# A nanobody interface with UPF0102 protein H0T91_12725

The target is UPF0102 protein H0T91_12725 from Actinomycetes.

Target sequence: MADGGTGRVGRGADGYVPGPHRPGRQEVGALGEDLAVAELEQQGMEILARNWRCKMGEIDIVALEAAGERRTLVFCEVKCRTGLAFGLPLESITHAKLRKLRHLAAHWLVTQQVHAQDIRLDAIGVVMLPGEPPALTHVRGIG

Starting nanobody, numbered sequentially along the chain: DVQLVESGGGLVQPGGSLRLSCAASESISNFEHMAWYRQGPGEQRELVAVIPDDGPAHYADSVKGRFTISRDNAKNMVYLLMSNLRPEDTAVYYCNRIGRSPWGQGTQVTVSS

Structure prediction before any mutation:
Amino acid sequence: MADGGTGRVGRGADGYVPGPHRPGRQEVGALGEDLAVAELEQQGMEILARNWRCKMGEIDIVALEAAGERRTLVFCEVKCRTGLAFGLPLESITHAKLRKLRHLAAHWLVTQQVHAQDIRLDAIGVVMLPGEPPALTHVRGIG
Amino acid sequence: DVQLVESGGGLVQPGGSLRLSCAASESISNFEHMAWYRQGPGEQRELVAVIPDDGPAHYADSVKGRFTISRDNAKNMVYLLMSNLRPEDTAVYYCNRIGRSPWGQGTQVTVSS
Repeated sequence: MADGGTGRVGRGADGYVPGPHRPGRQEVGALGEDLAVAELEQQGMEILARNWRCKMGEIDIVALEAAGERRTLVFCEVKCRTGLAFGLPLESITHAKLRKLRHLAAHWLVTQQVHAQDIRLDAIGVVMLPGEPPALTHVRGIG
Repeated sequence: DVQLVESGGGLVQPGGSLRLSCAASESISNFEHMAWYRQGPGEQRELVAVIPDDGPAHYADSVKGRFTISRDNAKNMVYLLMSNLRPEDTAVYYCNRIGRSPWGQGTQVTVSS
């Protein structure tokens, strides 16, 4: 795999790595996902899987939402930004991405055999601006 | 509520084929996923195939390569073509919108030598 994460020169003695690579990108994504998980848990959802992978791709979060006796499996895409130069995080969710998430959800269902009455595709946008608390937008039912 | 009526089951020898049908009482074009489940004697209901409204189907490993789910939104029909049937495929088969009540009566498939 030719990974764009291969920056120049390795780390210096104090962990600082000078060069053209973009430090903190993986850390920003991981923090954004942690915040999304916390948000879903605060809403009362049970997290069933994170970063579930198969040959077709990856589902960021799979959660179970219970409302009374009705159980909904929620397949959640997380988009994180540290600025708004490229628009709001959720503006990048295209029909093609929705179709892919729909197929990943179908594959998850047949492999994990978890029972539910409904399926829902959700998205959580996370904007992390310097000096500001993270801003989360949770869109229920993007499909 | 949508009523789903399964049919096409029967007795078949190992290696044989069957085509199951599921007739819906109203339009299924807005249902993002349609599915076939099965329940063998004394077993929990198992999801065997799922078809999204706009793309390829997905299958449980136990039936992959032998079963084909399809949907005809214009006719409000969902199908399961089963080939190379084995005794362990013996079950009542149900069509559903992913676990939603009510369930139909199902259609019995029996694979016996």

All structures here are computed, so every effect on binding is a prediction rather than a measurement.

## The binder's CDR loops

Are D53E and R100T, made together in the starting binder, likely to strengthen binding? No, they are predicted to weaken it. Binder Asp53, in CDR2, has no steady contact, while Arg100, in CDR3, forms a salt bridge with target Asp118 but also lies near the like-charged target Arg70. Threonine cannot make that bridge, but the variant has no reliable pose and neither change can be singled out. The starting design remains the template, the best design so far, on which the next round builds.

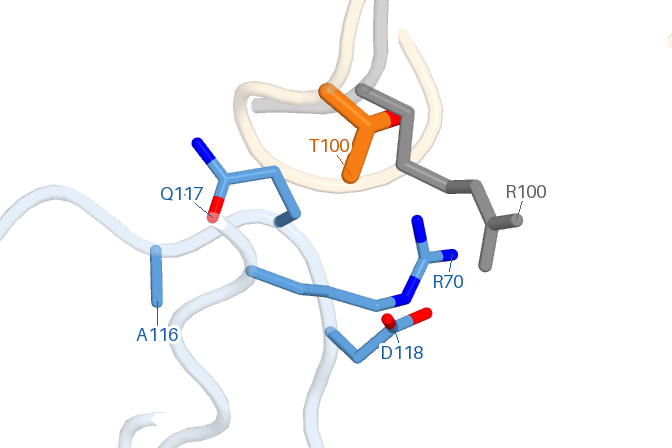
R100T laid onto the earlier pose near target Arg70, Ala116, Gln117 and Asp118, with the old side chain gray, the new one orange and target residues blue. Throughout, dashed lines are the polar contacts of just the one model drawn; a bond that most other predictions lack is treated as absent in the text.

Should the H58Y variant bind worse than the template? No, it is predicted to bind better. Binder His58, in CDR2, rests against target Met56, His103, Ala106 and His107 and hydrogen-bonds to His103. Tyrosine keeps all of this and also reaches target Val110, so the larger ring probably covers the helix more fully while still offering a polar group. Binder Asp54 also gains a hydrogen bond to target His103, and binder His33 now meets target Ile119. H58Y enters the template.

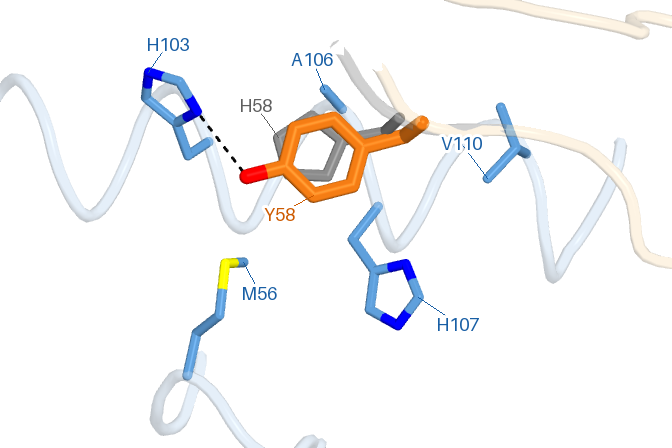
H58Y with target Met56, His103, Ala106, His107 and Val110.

Does H33E compromise recognition of the target? Yes, modelled recognition suffers badly. Binder His33, in CDR1, hydrogen-bonds to the backbone of target Arg102 and lies against target Ile119. With glutamate, no dependable pose emerges. An acid near an arginine may look attractive, but it cannot donate a hydrogen bond to a backbone carbonyl and may be poorly tolerated beside isoleucine. His33 stays.

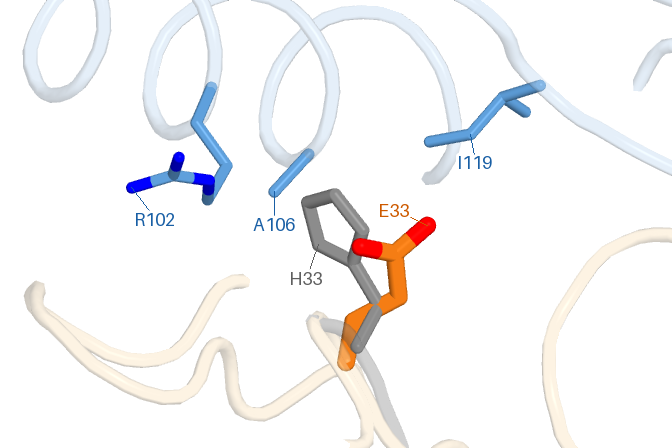
H33E laid onto the earlier pose near target Arg102, Ala106 and Ile119.

Are P52M and R100K likely to strengthen binding? Yes, the pair is predicted to help. In CDR2, binder Pro52 touches only target His103, whereas the longer, flexible methionine spreads across Arg102, His103 and Ala106. Binder Lys100 keeps the salt bridge to target Asp118, giving up the contact with Gln117 and the close approach to Arg70. Binder Glu32 gains a salt bridge to target Arg102, while binder His33 loses its bond to that residue's backbone. Fuller packing and less repulsion could both contribute, and both changes are carried forward.

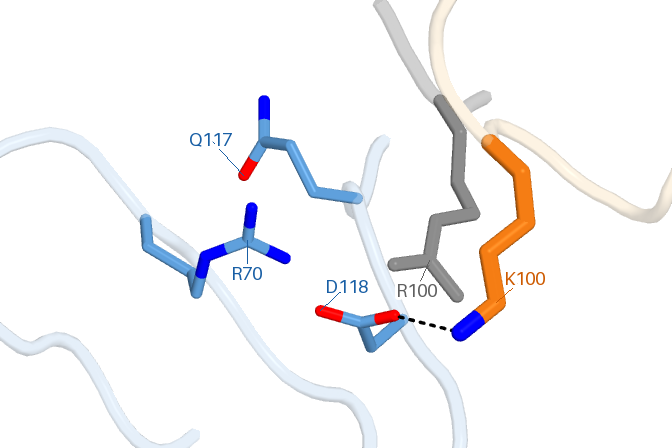
R100K with target Arg70, Gln117 and Asp118.

## Around target Arg102 and His103

Should the Y58K variant bind worse than the template? Yes, it is expected to bind far worse. Binder Tyr58 covers target Met56, His103, Ala106 and His107 and hydrogen-bonds to His103, whereas the lysine variant cannot be placed with confidence. A thin, charged chain is probably a poor substitute for a broad ring on this partly nonpolar surface. Tyr58 is retained.

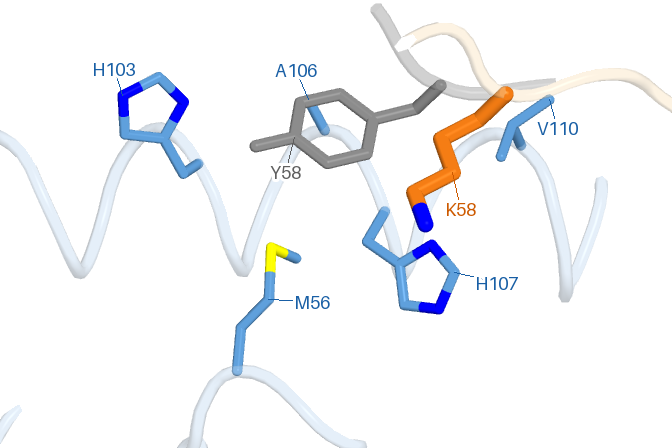
Y58K with target Met56, His103, Ala106, His107 and Val110.

Do E32N and Y58S together compromise recognition? Yes, predicted recognition declines. In CDR1, binder Asn32 trades glutamate's salt bridge with target Arg102 for a hydrogen bond to the backbone of Ile119. Binder Ser58 touches target Ala106 and hydrogen-bonds to His107, but no longer reaches Met56 or His103. Target His103 also loses its packing with binder Met52 and its bond to binder Asp54. The new hydrogen bonds apparently do not repay these losses, and the template stands.

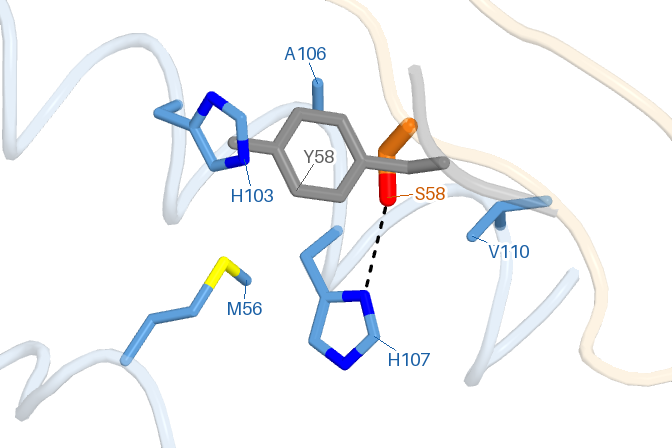
Y58S with target Met56, His103, Ala106, His107 and Val110.

Are E32H and V50D likely to strengthen binding? No, they are predicted to weaken it greatly. Binder His32 still leans on target Arg102, but without the salt bridge. In CDR2, binder Val50 sits against target Val110, while aspartate only grazes Ala106 and Val110. Binder His33 picks up contact with target Ala106. Placing a carboxylate by a nonpolar patch is probably costly, though the lost bridge may matter too. Neither change is kept.

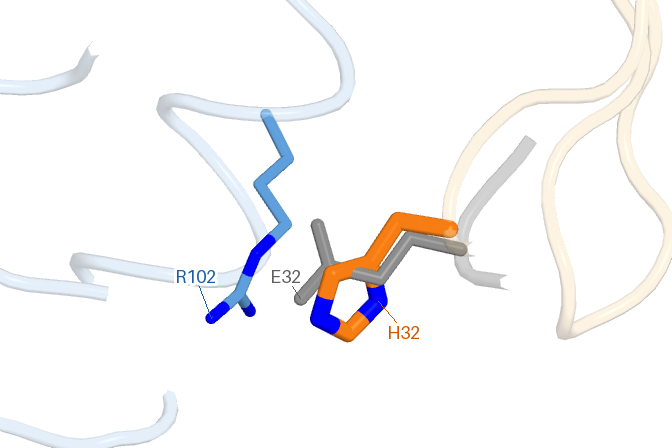
E32H with target Arg102.

Should the variant with P56S and Y59M, both in CDR2, bind worse than the template? No, it is predicted to bind about as well. Binder Pro56 rests on target His103, which serine hardly reaches. Binder residue 59 only brushes target Val110, whether tyrosine or methionine. These contacts seem to contribute little, and the template is unchanged.

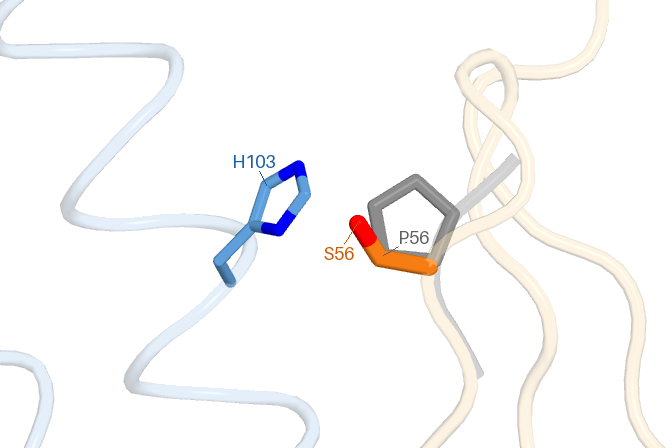
P56S with target His103.

## CDR3 and the target's helix face

Does K100Q compromise recognition? No, modelled recognition is essentially unaffected. Binder Lys100 pairs with target Asp118, whereas glutamine loses that salt bridge and merely skims Gln117. The bridge therefore appears dispensable, perhaps because water competes well for both charges. Lys100 stays in the template.

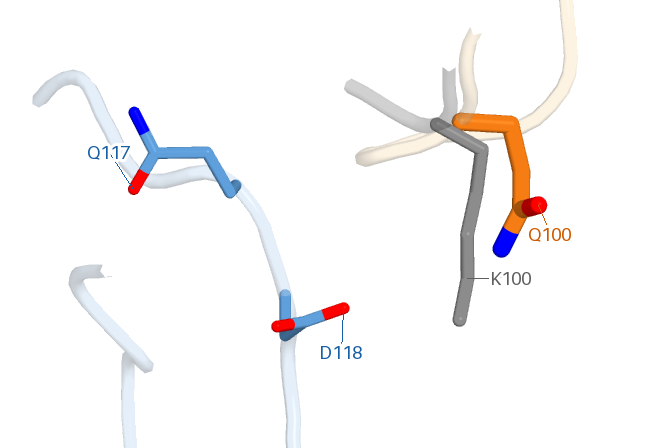
K100Q with target Gln117 and Asp118.

Are M52T and K100F likely to strengthen binding? No, a large loss is predicted. Binder Thr52 keeps contact with target His103 but falls short of Arg102 and Ala106, which methionine covers. Binder Phe100 loses the bridge to target Asp118 and scarcely meets Gln117. Binder His33 regains its bond to the backbone of target Arg102, but binder Tyr58 loses its bond to target His103. Since glutamine is tolerated at 100, the missing bridge alone is an unlikely cause; thinner packing at 52 or the aromatic ring at 100 could be responsible. The pair is dropped.

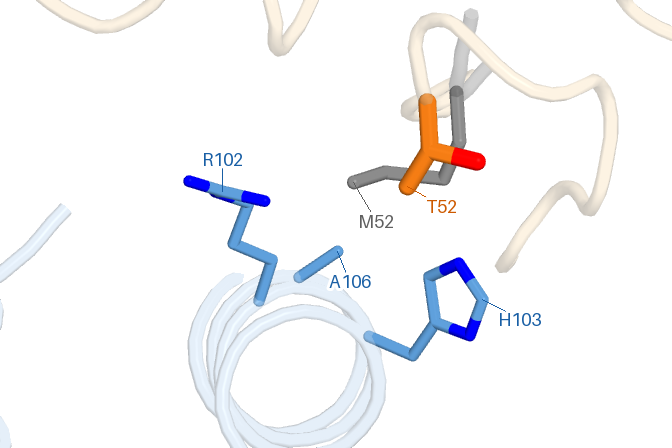
M52T with target Arg102, His103 and Ala106.

Should the variant with V50I and P56I bind worse than the template? No, it is expected to bind better. Binder Val50 contacts only target Val110, while isoleucine, one carbon larger, extends to Ala106 and Leu109 as well. Binder Ile56 lies on target His103, as proline does. The contacts point to better filling of the nonpolar patch by residue 50, although this round cannot separate the changes. Both join the template.

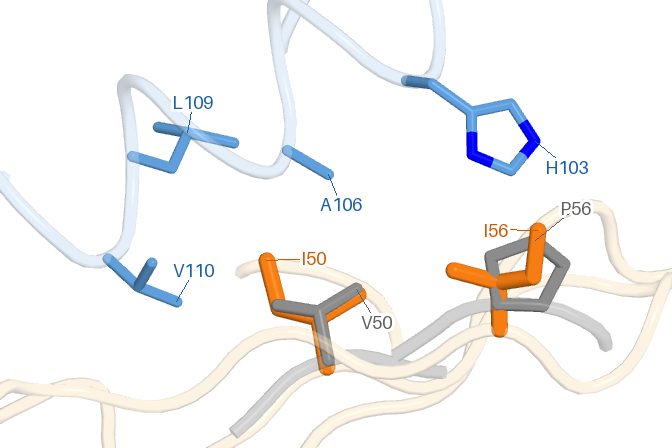
V50I and P56I with target His103, Ala106, Leu109 and Val110.

Do I50V and G99L compromise recognition? Yes, it is predicted to suffer. Back at valine, binder residue 50 loses target Leu109 and only grazes Ala106 and Val110, and binder Tyr58 also loses Val110. In CDR3, binder Leu99 lies against target Ala116, Gln117 and Asp118, where glycine makes only faint contact. Packing on this largely polar stretch may be worth less than packing on the helix, or the loop may need glycine's flexibility. Ile50 and Gly99 remain.

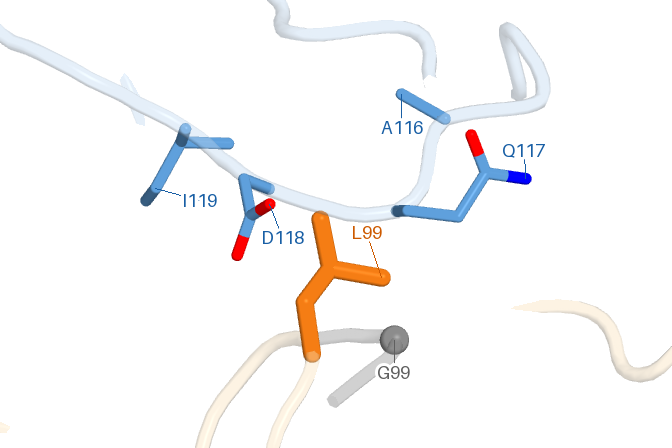
G99L with target Ala116, Gln117, Asp118 and Ile119.

Is Y59S likely to strengthen binding? No, it is predicted to be neutral. Binder residue 59 hardly touches target Val110 before or after, which suggests that its ring does little for the interface. Binder Ile98 loses contact with target Leu109 at no evident cost. The template keeps Tyr59.

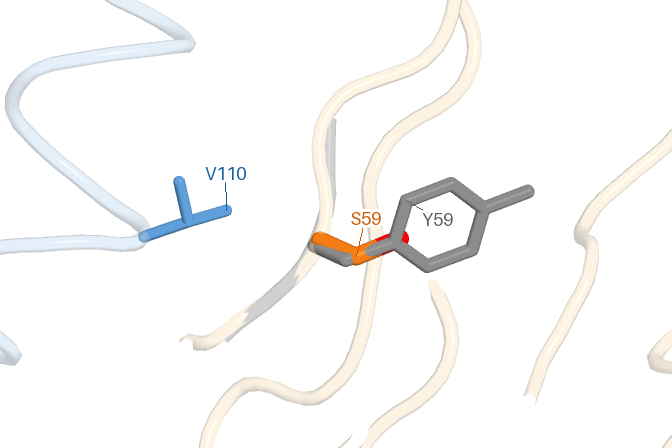
Y59S with target Val110.

## CDR2 and the stretch from target Arg99 to Ala106

Should the D54N variant bind worse than the template? Yes, it is predicted to bind far worse. Binder Asp54 nestles against target Arg99, forms a salt bridge with it and hydrogen-bonds to His103. Asparagine has nearly the same shape but no charge, and retains only a faint touch on His103. New contact between binder Ile98 and target Ile119 does not compensate. This single change strongly suggests that the negative charge matters, and Asp54 stays.

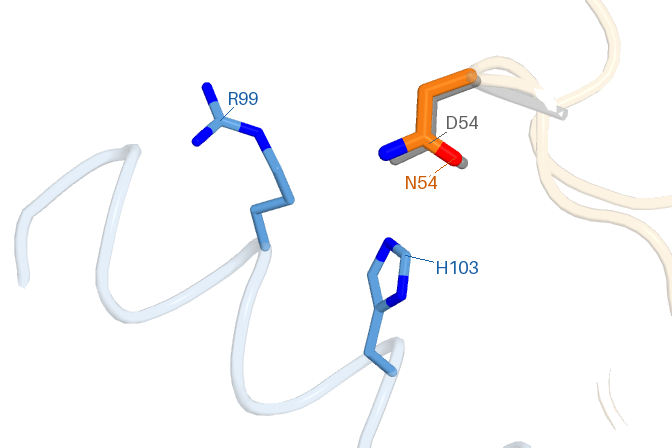
D54N with target Arg99 and His103.

Do I56P and K100F compromise recognition? Yes, severely in the model. Binder Ile56 contacts target His103 and binder Lys100 pairs with target Asp118, but neither replacement holds a steady contact. The pose shifts, and binder Ile98 leaves target Leu109. Phe100 has now appeared in two poor variants, which makes it suspect, although it is not tested alone. The template is unchanged.

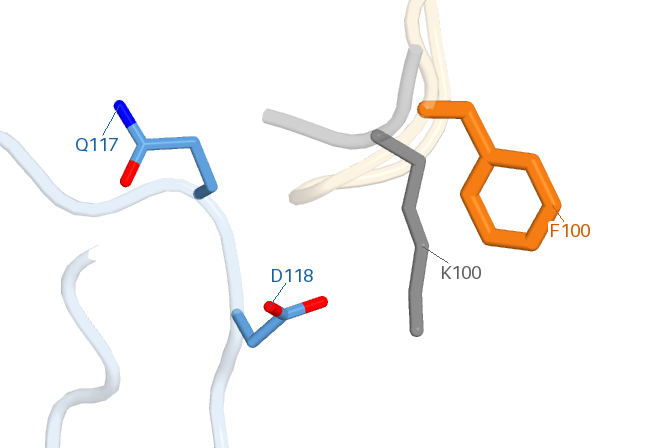
K100F with target Gln117 and Asp118.

Is M52F likely to strengthen binding? No, it is predicted to weaken it. Binder Phe52 meets the same target residues as methionine: Arg102, His103 and Ala106. Elsewhere, binder Glu32 gains a bridge to target Arg99 and binder Ile98 reaches target Ile119, but the binder loses the bond from Asp54 to target His103 and the bridge from Lys100 to target Asp118. The rigid ring may displace its neighbours where methionine can adapt. Met52 is retained.

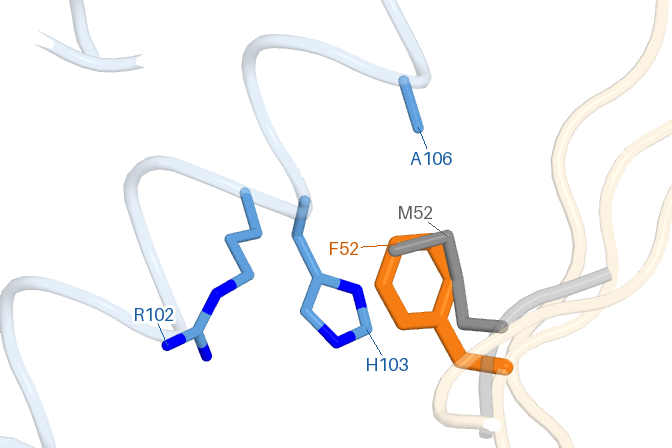
M52F with target Arg102, His103 and Ala106.

Should the I56R variant bind worse than the template? Yes, weaker binding is predicted. Binder residue 56 rests on target His103 either way, so the contacts do not explain the loss. One possibility is that a positive charge is unwelcome near a helix carrying Arg99 and Arg102. Ile56 stays.

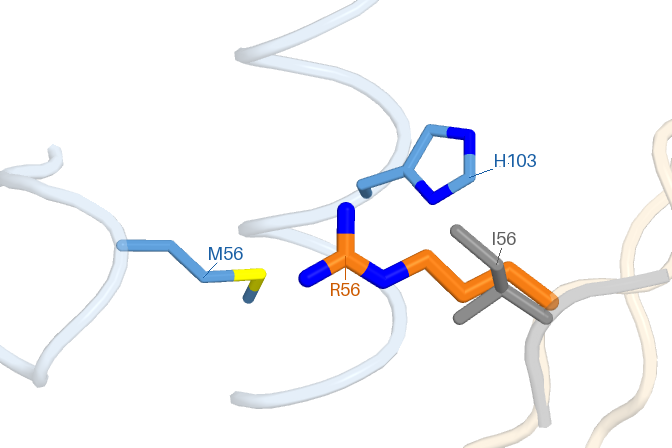
I56R with target Met56 and His103.

Do I56V and Y59N compromise recognition? No, predicted recognition is about the same. Binder Val56 preserves the contact with target His103, and binder Asn59, like tyrosine, only brushes target Val110. The slightly smaller hydrophobe seems sufficient at 56, and the template stands.

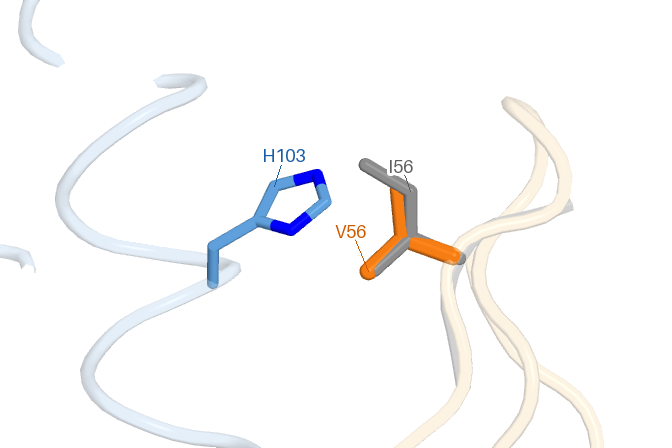
I56V with target His103.

## What the target wants

The best design overall carries V50I, P52M, P56I, H58Y and R100K. It is predicted to bind far better than the start, with moderate confidence in the modelled interface.

Final sequence: DVQLVESGGGLVQPGGSLRLSCAASESISNFEHMAWYRQGPGEQRELVAIIMDDGIAYYADSVKGRFTISRDNAKNMVYLLMSNLRPEDTAVYYCNRIGKSPWGQGTQVTVSS

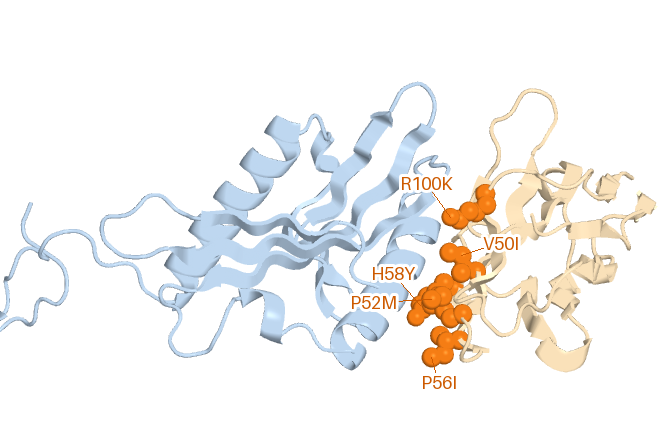
The final complex, with the target pale blue, the binder pale orange and side chains that differ from the start as orange spheres.

The predictions favor a binder that covers the target helix from Arg99 to Val110, mainly with CDR2. At the basic end, they favor an acid at binder position 54 for target Arg99, with binder Glu32 plausibly helping at Arg102. Along the helix, they favor flexible methionine at 52, tyrosine at 58 and isoleucine at 50. Binder Leu47 and Ile98, neither of them varied, add nonpolar contact around target Leu109.

Binder position 59 tolerates varied side chains, 56 accepts modest uncharged ones, and 100 accepts lysine or glutamine. The predictions argue against neutralizing Asp54 and against glutamate at 33, lysine at 58, arginine at 56 or phenylalanine at 52. On the weaker evidence of paired changes, they also disfavor aspartate at 50, small side chains at 52 or 58, and phenylalanine at 100.